# Substitutions in a nanobody against a PRC-barrel protein

Target, a PRC-barrel domain containing protein from Actinomycetes: MTQQKSATTLNHGALPYPHGTLVMDTVSERTGRLVGVIEERYKSNGKLHKSQAFMVPPGGGLEWDVPLSRIRLVEATS

Starting nanobody: EVQLVESGGGVVQPGGSLRLSCAASGSISRLLIMYWYRQAAGIERELIATISLSLRTYYVDSVKGRFTISRDNSENTMYLQMNSLRAEDTGLYYCAATIRVRGEYGDYWGQGTLVTVSS

Here is the predicted structure of the unmutated complex.
């Protein structure tokens, strides 16, 4: 049987925290300010396929993206 | 006082091409992620392509291979090259962007430019 990819849509996903919130990618441990979420959903049933969070470095620079499930708030530690 | 202004819409035959532009102006500290949306009559607005400042791109499946998003950061302008246009591509095309203004991040929207694909 040939598997056929289901058609998807892109959406401007809801941010779990306000724009600019300091977050960390739990895999790379890199921190950044959350600036966007792009999500991809199947057209047939609306189920979430992928969700990518976009961050910028705290001091500025180029943004990067990781799966939304990988980010966490940066804990305040002394 | 940030404005996004789309241009380049028009009427084109199936199989034809159009190039849309979106110019951002105003007191912009940083133009981050830019987006193209479209809305056909009676349908919800859909995100069709994105481009980040680092030039990462995403496309909805229905436009992959036909549409190309690009940006010129020196002009704060984004483009959408639309090739192999089909009747179902007809709609109002909107520019949007995530922008930093005076240390605050936010999303901004343009007014839209109409694309009609008909024989």

Residues are numbered sequentially along each chain, not by an antibody scheme. All structures and binding effects here are computed, not measured.

The site is mostly β-strand. It combines hydrophobic target residues (Leu10, Val35, Ile38, Phe54) with His12, His19 and an acidic stretch around Glu63 and Asp65. All three nanobody CDR loops and part of the framework make contact. Each round modifies the template, the best design so far.

## Round 1: lysine in place of Tyr58

Predicted affinity increases, and this becomes the template. In CDR2, Tyr58 lies against target Phe54 and hydrogen-bonds to Asp65. Lysine instead meets target Leu10 and forms a salt bridge with Glu40, a charge pairing that may explain the gain.

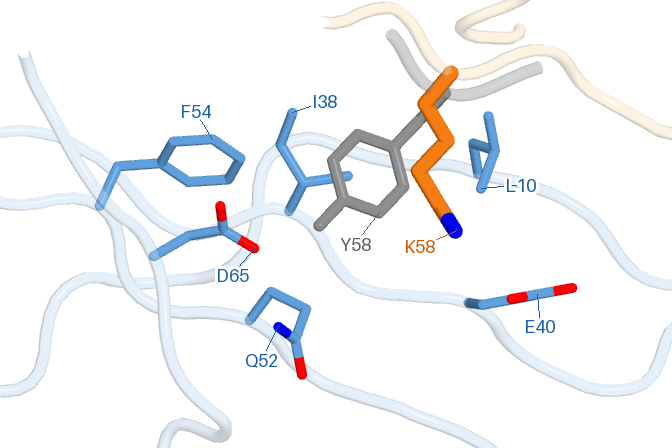
Lysine (orange) in place of Tyr58 (gray), with target Leu10, Glu40, Phe54 and Asp65 (blue). Throughout, dashed lines are the polar contacts of just the one model drawn; the description keeps to bonds found in a majority of the models.

## Round 2: asparagine in place of Leu53

Predicted affinity decreases. Leu53 of CDR2 rests on target Leu62, and its backbone hydrogen-bonds to Glu63. Hydrophobic contact may be lost, but the variant cannot be placed reliably. The template stands.

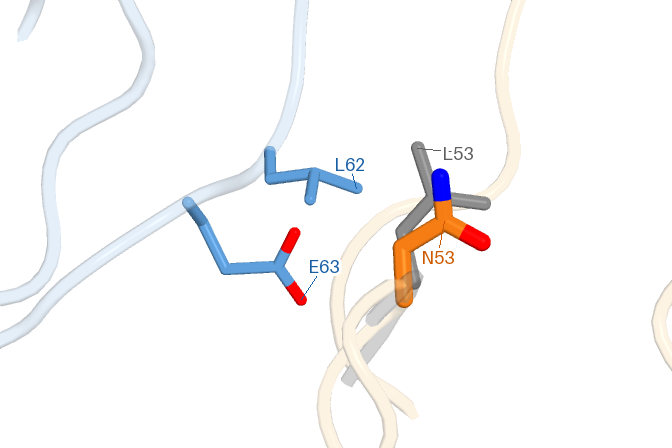
Asparagine in place of Leu53, with target Leu62 and Glu63.

## Round 3: valine in place of Leu32, histidine in place of Tyr105

The pair lowers predicted affinity and is dropped. Leu32 (CDR1) and Tyr105 (CDR3) both cover target Val35, and the tyrosine also reaches His19, Gly20 and Val56. Smaller side chains may cover this patch less well, though their positions are uncertain.

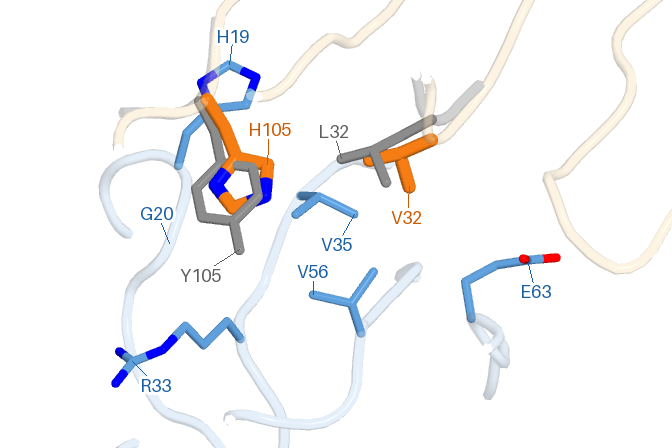
Valine and histidine at binder positions 32 and 105, with target His19, Val35 and Val56.

## Round 4: isoleucine in place of Asp107

Computed affinity falls, so Asp107 stays. In the template this CDR3 residue hydrogen-bonds to target His19, which an isoleucine side chain cannot do. No dependable structure emerges to test that explanation.

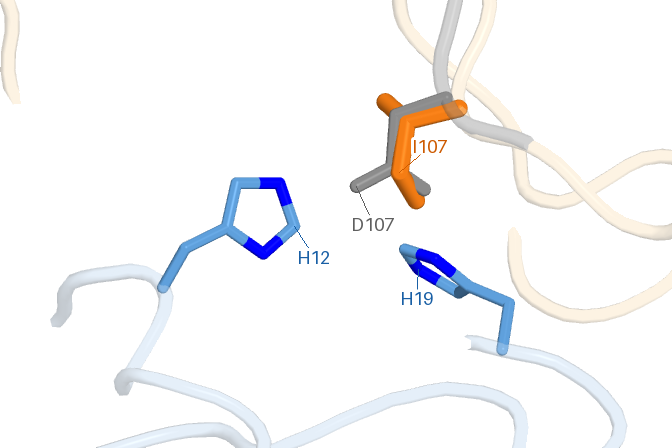
Isoleucine in place of Asp107, with target His12 and His19.

## Round 5: isoleucine in place of Ser54, lysine in place of Arg56, glutamine in place of Tyr105

Predicted affinity decreases sharply, and the template is kept. Binder Ser54 hydrogen-bonds to target Glu63, Arg56 forms salt bridges with Glu63 and Asp65, and Tyr105 covers the Val35 patch. Disturbing both regions may be too much, but the new binding geometry is unresolved.

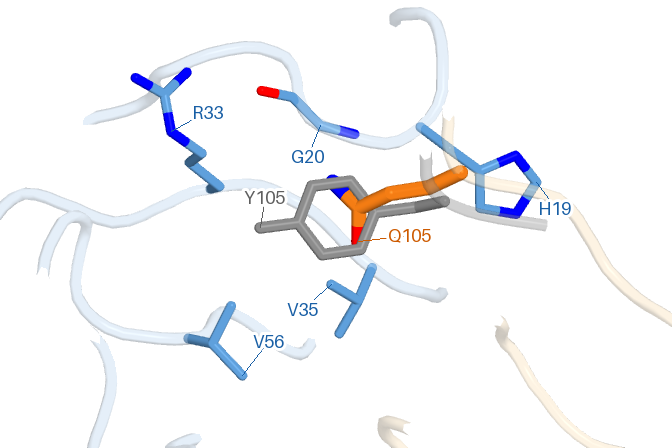
Glutamine in place of Tyr105, with target His19, Val35 and Val56.

## Round 6: tryptophan in place of Tyr105

Predicted affinity is essentially unchanged, and tyrosine stays. Tryptophan keeps contact with target His19, Val35 and Val56 but not Gly20. Target Glu63 gains contact with binder Leu32 and loses its bond to the Leu53 backbone. Another large aromatic ring seems tolerated here.

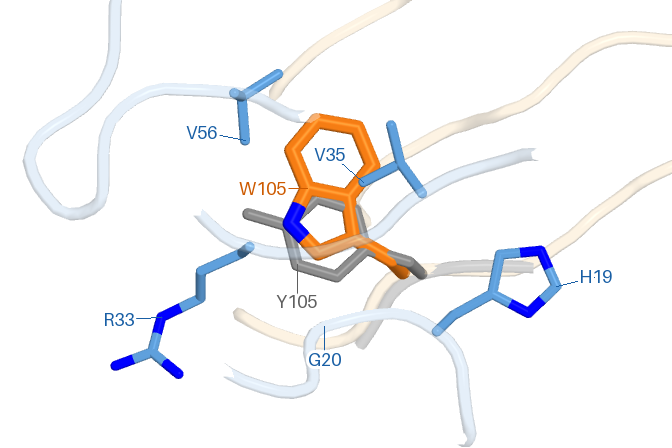
Tryptophan in place of Tyr105, with target His19, Gly20, Val35 and Val56.

## Round 7: tyrosine in place of Lys58, arginine in place of Glu104, glutamate in place of Asp107

Expected affinity decreases, and none is retained. The salt bridge to target Glu40 is removed and the binder's partner for His19 is lengthened, while binder Glu104 has no stable contact to lose. Without a trustworthy complex, the cause stays open.

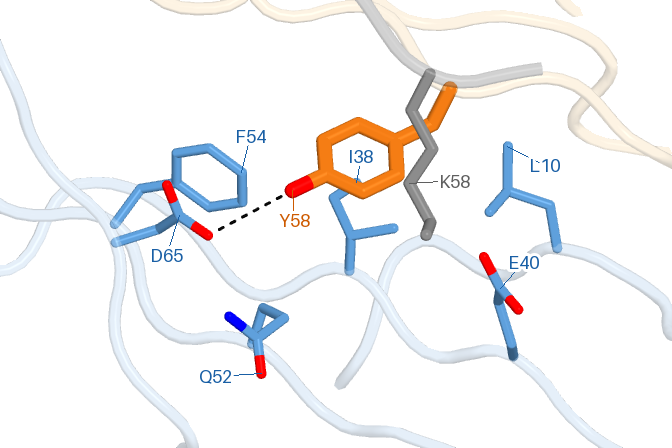
Tyrosine in place of Lys58, with target Leu10 and Glu40.

## Round 8: glycine in place of Leu55, tyrosine in place of Lys58, alanine in place of Val101

This set reduces predicted affinity and is discarded. Tyr58 touches target Leu10 and Phe54 and bonds to Asp65, giving up the Glu40 salt bridge. Binder Ser52 and Asp107 gain contacts with target Phe54 and His12, respectively. The lost bridge may matter, as may loop changes at binder positions 55 and 101, which make no persistent contact before or after.

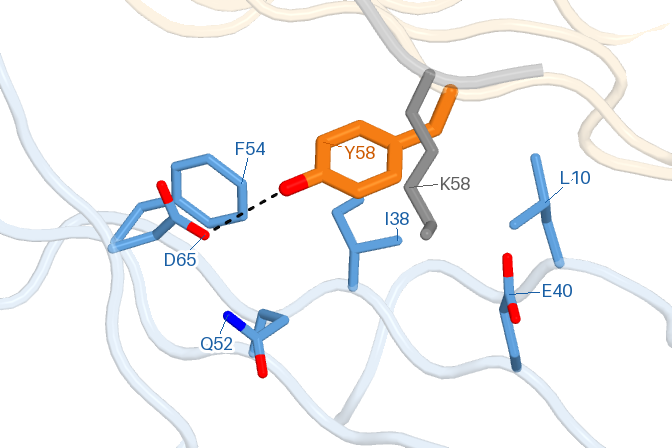
Tyrosine in place of Lys58, with target Leu10, Glu40, Phe54 and Asp65.

## Round 9: leucine in place of Asp107

Predicted affinity decreases, leaving the template as it is. As with isoleucine, losing the hydrogen bond to target His19 is a plausible cause, but the model is too uncertain to show it.

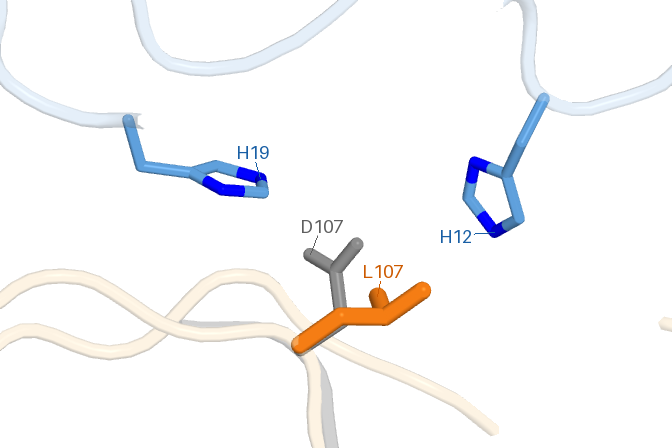
Leucine in place of Asp107, with target His12 and His19.

## Round 10: asparagine in place of Leu53, phenylalanine in place of Lys58, isoleucine in place of Asp107

Predicted affinity increases, and all three enter the template. Phe58 trades the salt bridge for contact with target Leu10, Ile38, Gln52 and Phe54, a largely hydrophobic surface suited to a ring. Asn53 keeps leucine's contacts and adds hydrogen bonds to the target backbone at Gly61 and Glu63. Ile107 lies against target His12 and His19 instead of hydrogen-bonding. Bonds to Glu63 also rearrange, with binder Ile33 gaining one and Ser52 losing one.

Asn53 and Ile107 each lower predicted affinity alone, so their effects may depend on context, or Phe58 may outweigh them. No variant isolates Phe58.

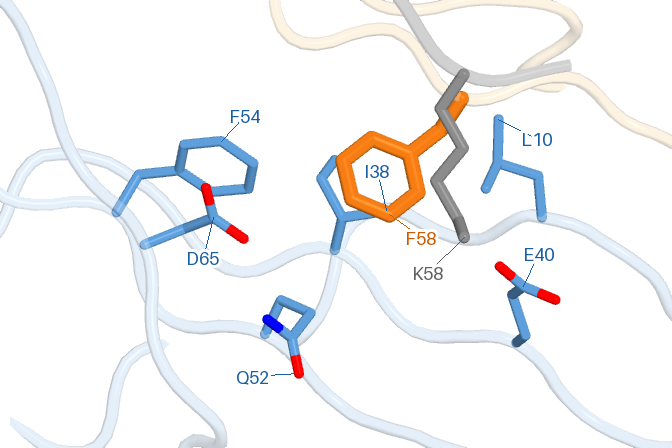
Phenylalanine in place of Lys58, with target Leu10, Ile38, Gln52 and Phe54.

## Round 11: tyrosine in place of Leu32, glycine in place of Leu55

Modelled affinity declines, and the template holds. Tyr32 meets the same target residues as leucine (Val35, Val56, Glu63), and binder position 55 still has no lasting contact. The contacts do not explain the decrease.

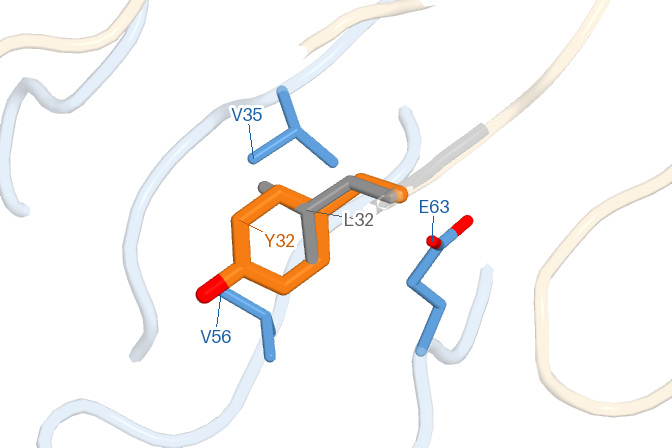
Tyrosine in place of Leu32, with target Val35, Val56 and Glu63.

## Round 12: glutamate in place of Tyr105

The substitution decreases predicted affinity and is not kept. Tyrosine here spans target His19, Gly20, Arg33 and Val35, whereas glutamate reaches only Val35 and forms no salt bridge with Arg33. Binder Asn53 also loses its bond to Gly61. Broad ring contact appears more useful here than negative charge.

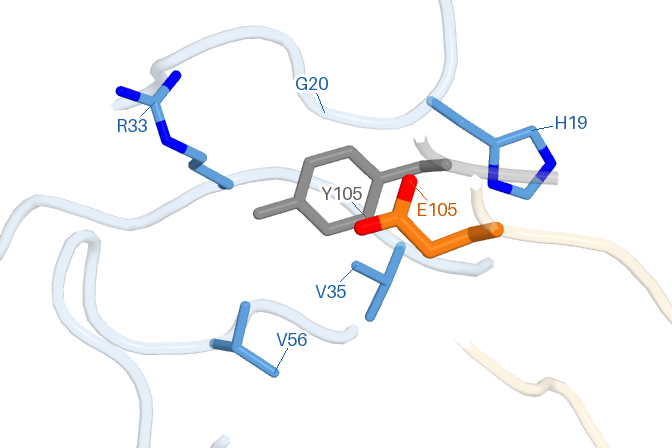
Glutamate in place of Tyr105, with target His19, Gly20, Arg33 and Val35.

## Round 13: glycine in place of Arg30, tyrosine in place of Leu32

Predicted affinity rises, making this the template. Arg30 of CDR1 only grazes target Gly60 and Gly61, and glycine makes no consistent contact. Tyr32 keeps leucine's partners. Binder Asp61 gains a hydrogen bond to target Thr8, and binder Thr98 gains contact with His19. Since round 11 also contains Tyr32, the difference points to removing Arg30, keeping Leu55, or both.

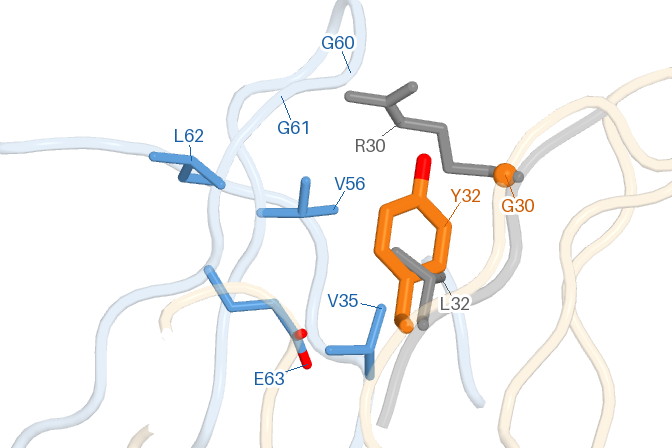
Glycine and tyrosine at binder positions 30 and 32, with target Val35, Gly60, Gly61 and Glu63.

## Round 14: leucine in place of Asn53, leucine in place of Thr98, phenylalanine in place of Tyr105

A large decrease in predicted affinity follows, and the set is dropped. The leucines lose side-chain hydrogen bonds to the target backbone: those of Asn53 to Gly61 and Glu63, and that of CDR3's Thr98 to Val35. Phe105 no longer reaches target Arg33, and other packing on Val35 and Ile38 thins. The lost bonds probably contribute, though the effects cannot be separated.

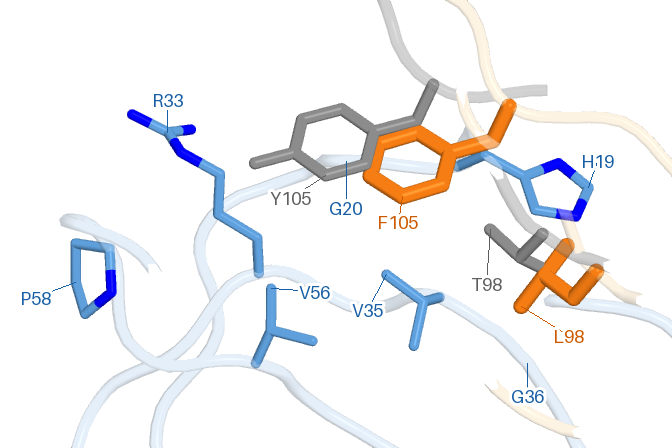
Leucine and phenylalanine at binder positions 98 and 105, with target His19, Arg33 and Val35.

## Round 15: leucine in place of Ile33, tyrosine in place of Ser52, tyrosine in place of Phe58

Predicted affinity drops steeply, so the template stands. All three original residues touch target Phe54. Added bulk may crowd that area, although no reliable arrangement is found.

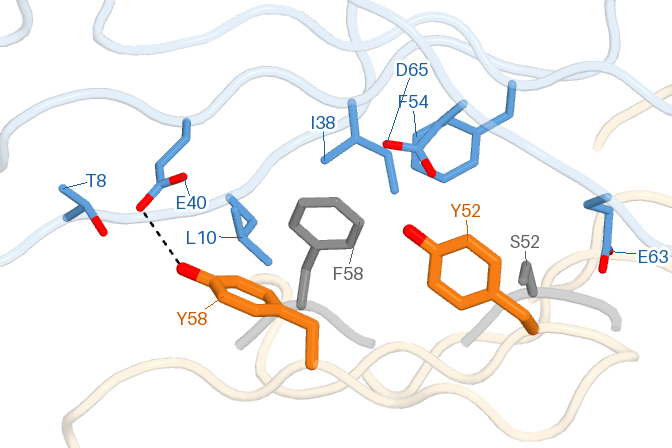
Tyrosines in place of Ser52 and Phe58, with target Ile38, Phe54 and Glu63.

## Round 16: serine in place of Tyr32, histidine in place of Ser54

Computed affinity decreases greatly, and neither is kept. Serine may be too small to cover target Val35 and Val56, and histidine too large to reproduce Ser54's bond to the Glu63 backbone. The variant's own contacts are undetermined.

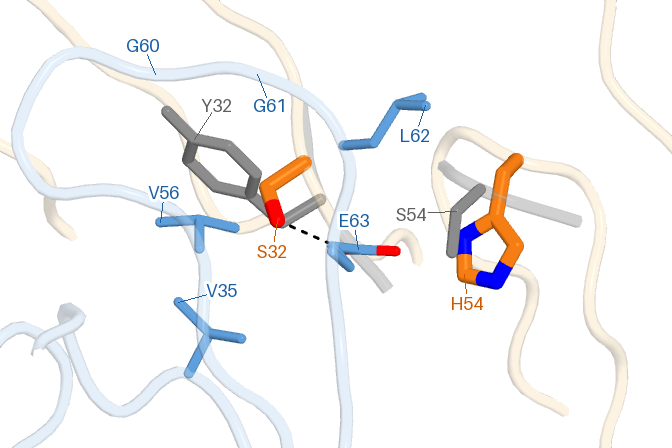
Serine and histidine at binder positions 32 and 54, with target Val35, Val56 and Glu63.

## Round 17: valine in place of Asn53, histidine in place of Ser54, glutamine in place of Thr98

Predicted affinity is far lower, and the template remains. Each original side chain hydrogen-bonds to the target backbone, at Gly61, Glu63 or Val35. Such bonds need precise reach, which the replacements may lack; the complex cannot be modelled with confidence.

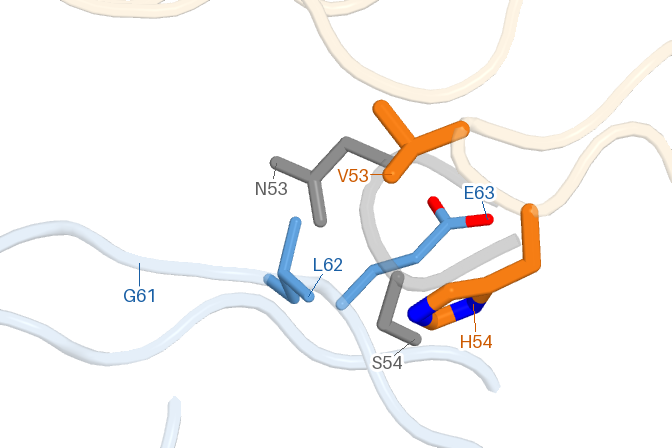
Valine and histidine at binder positions 53 and 54, with target Gly61, Leu62 and Glu63.

## The resulting design

The best design is that of round 13: EVQLVESGGGVVQPGGSLRLSCAASGSISGLYIMYWYRQAAGIERELIATISNSLRTFYVDSVKGRFTISRDNSENTMYLQMNSLRAEDTGLYYCAATIRVRGEYGIYWGQGTLVTVSS

It carries Gly30, Tyr32, Asn53, Phe58 and Ile107. Its predicted affinity is far above the starting nanobody's, with moderate confidence in the modelled interface.

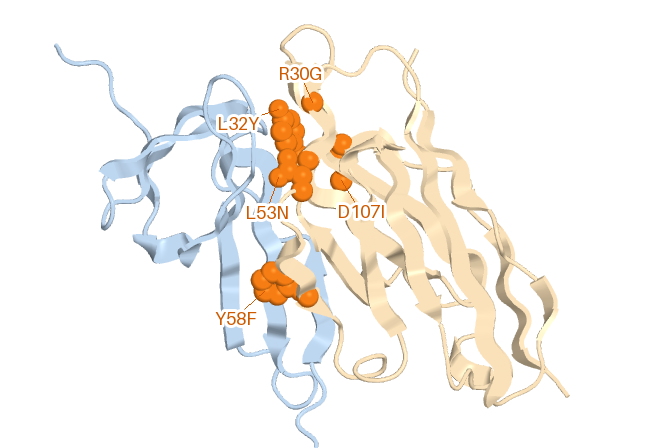
The final complex, target pale blue and binder pale orange, with side chains changed from the start as orange spheres.

## What this target wants

The predictions favor aromatic cover for the target's hydrophobic patches: binder Phe58 over Leu10, Ile38 and Phe54, and Tyr32 and Tyr105 around Val35, with tryptophan tolerated at 105. They also favor short polar side chains that bond to the target backbone, namely Asn53, Ser54 and Thr98. The five retained substitutions are supported only in combination.

The modelled interface also rests on binder Ile33 and Ser52 against target Phe54, Tyr35 and Tyr37 bonding to His12, Arg56 pairing with Asp65, and Asp61 bonding to Thr8, none tested alone.

The predictions argue against glutamate at binder position 105 and, from grouped substitutions, against shrinking residue 32, enlarging 52 or 54, placing glycine at 55, or removing the hydrogen bonds to the target backbone.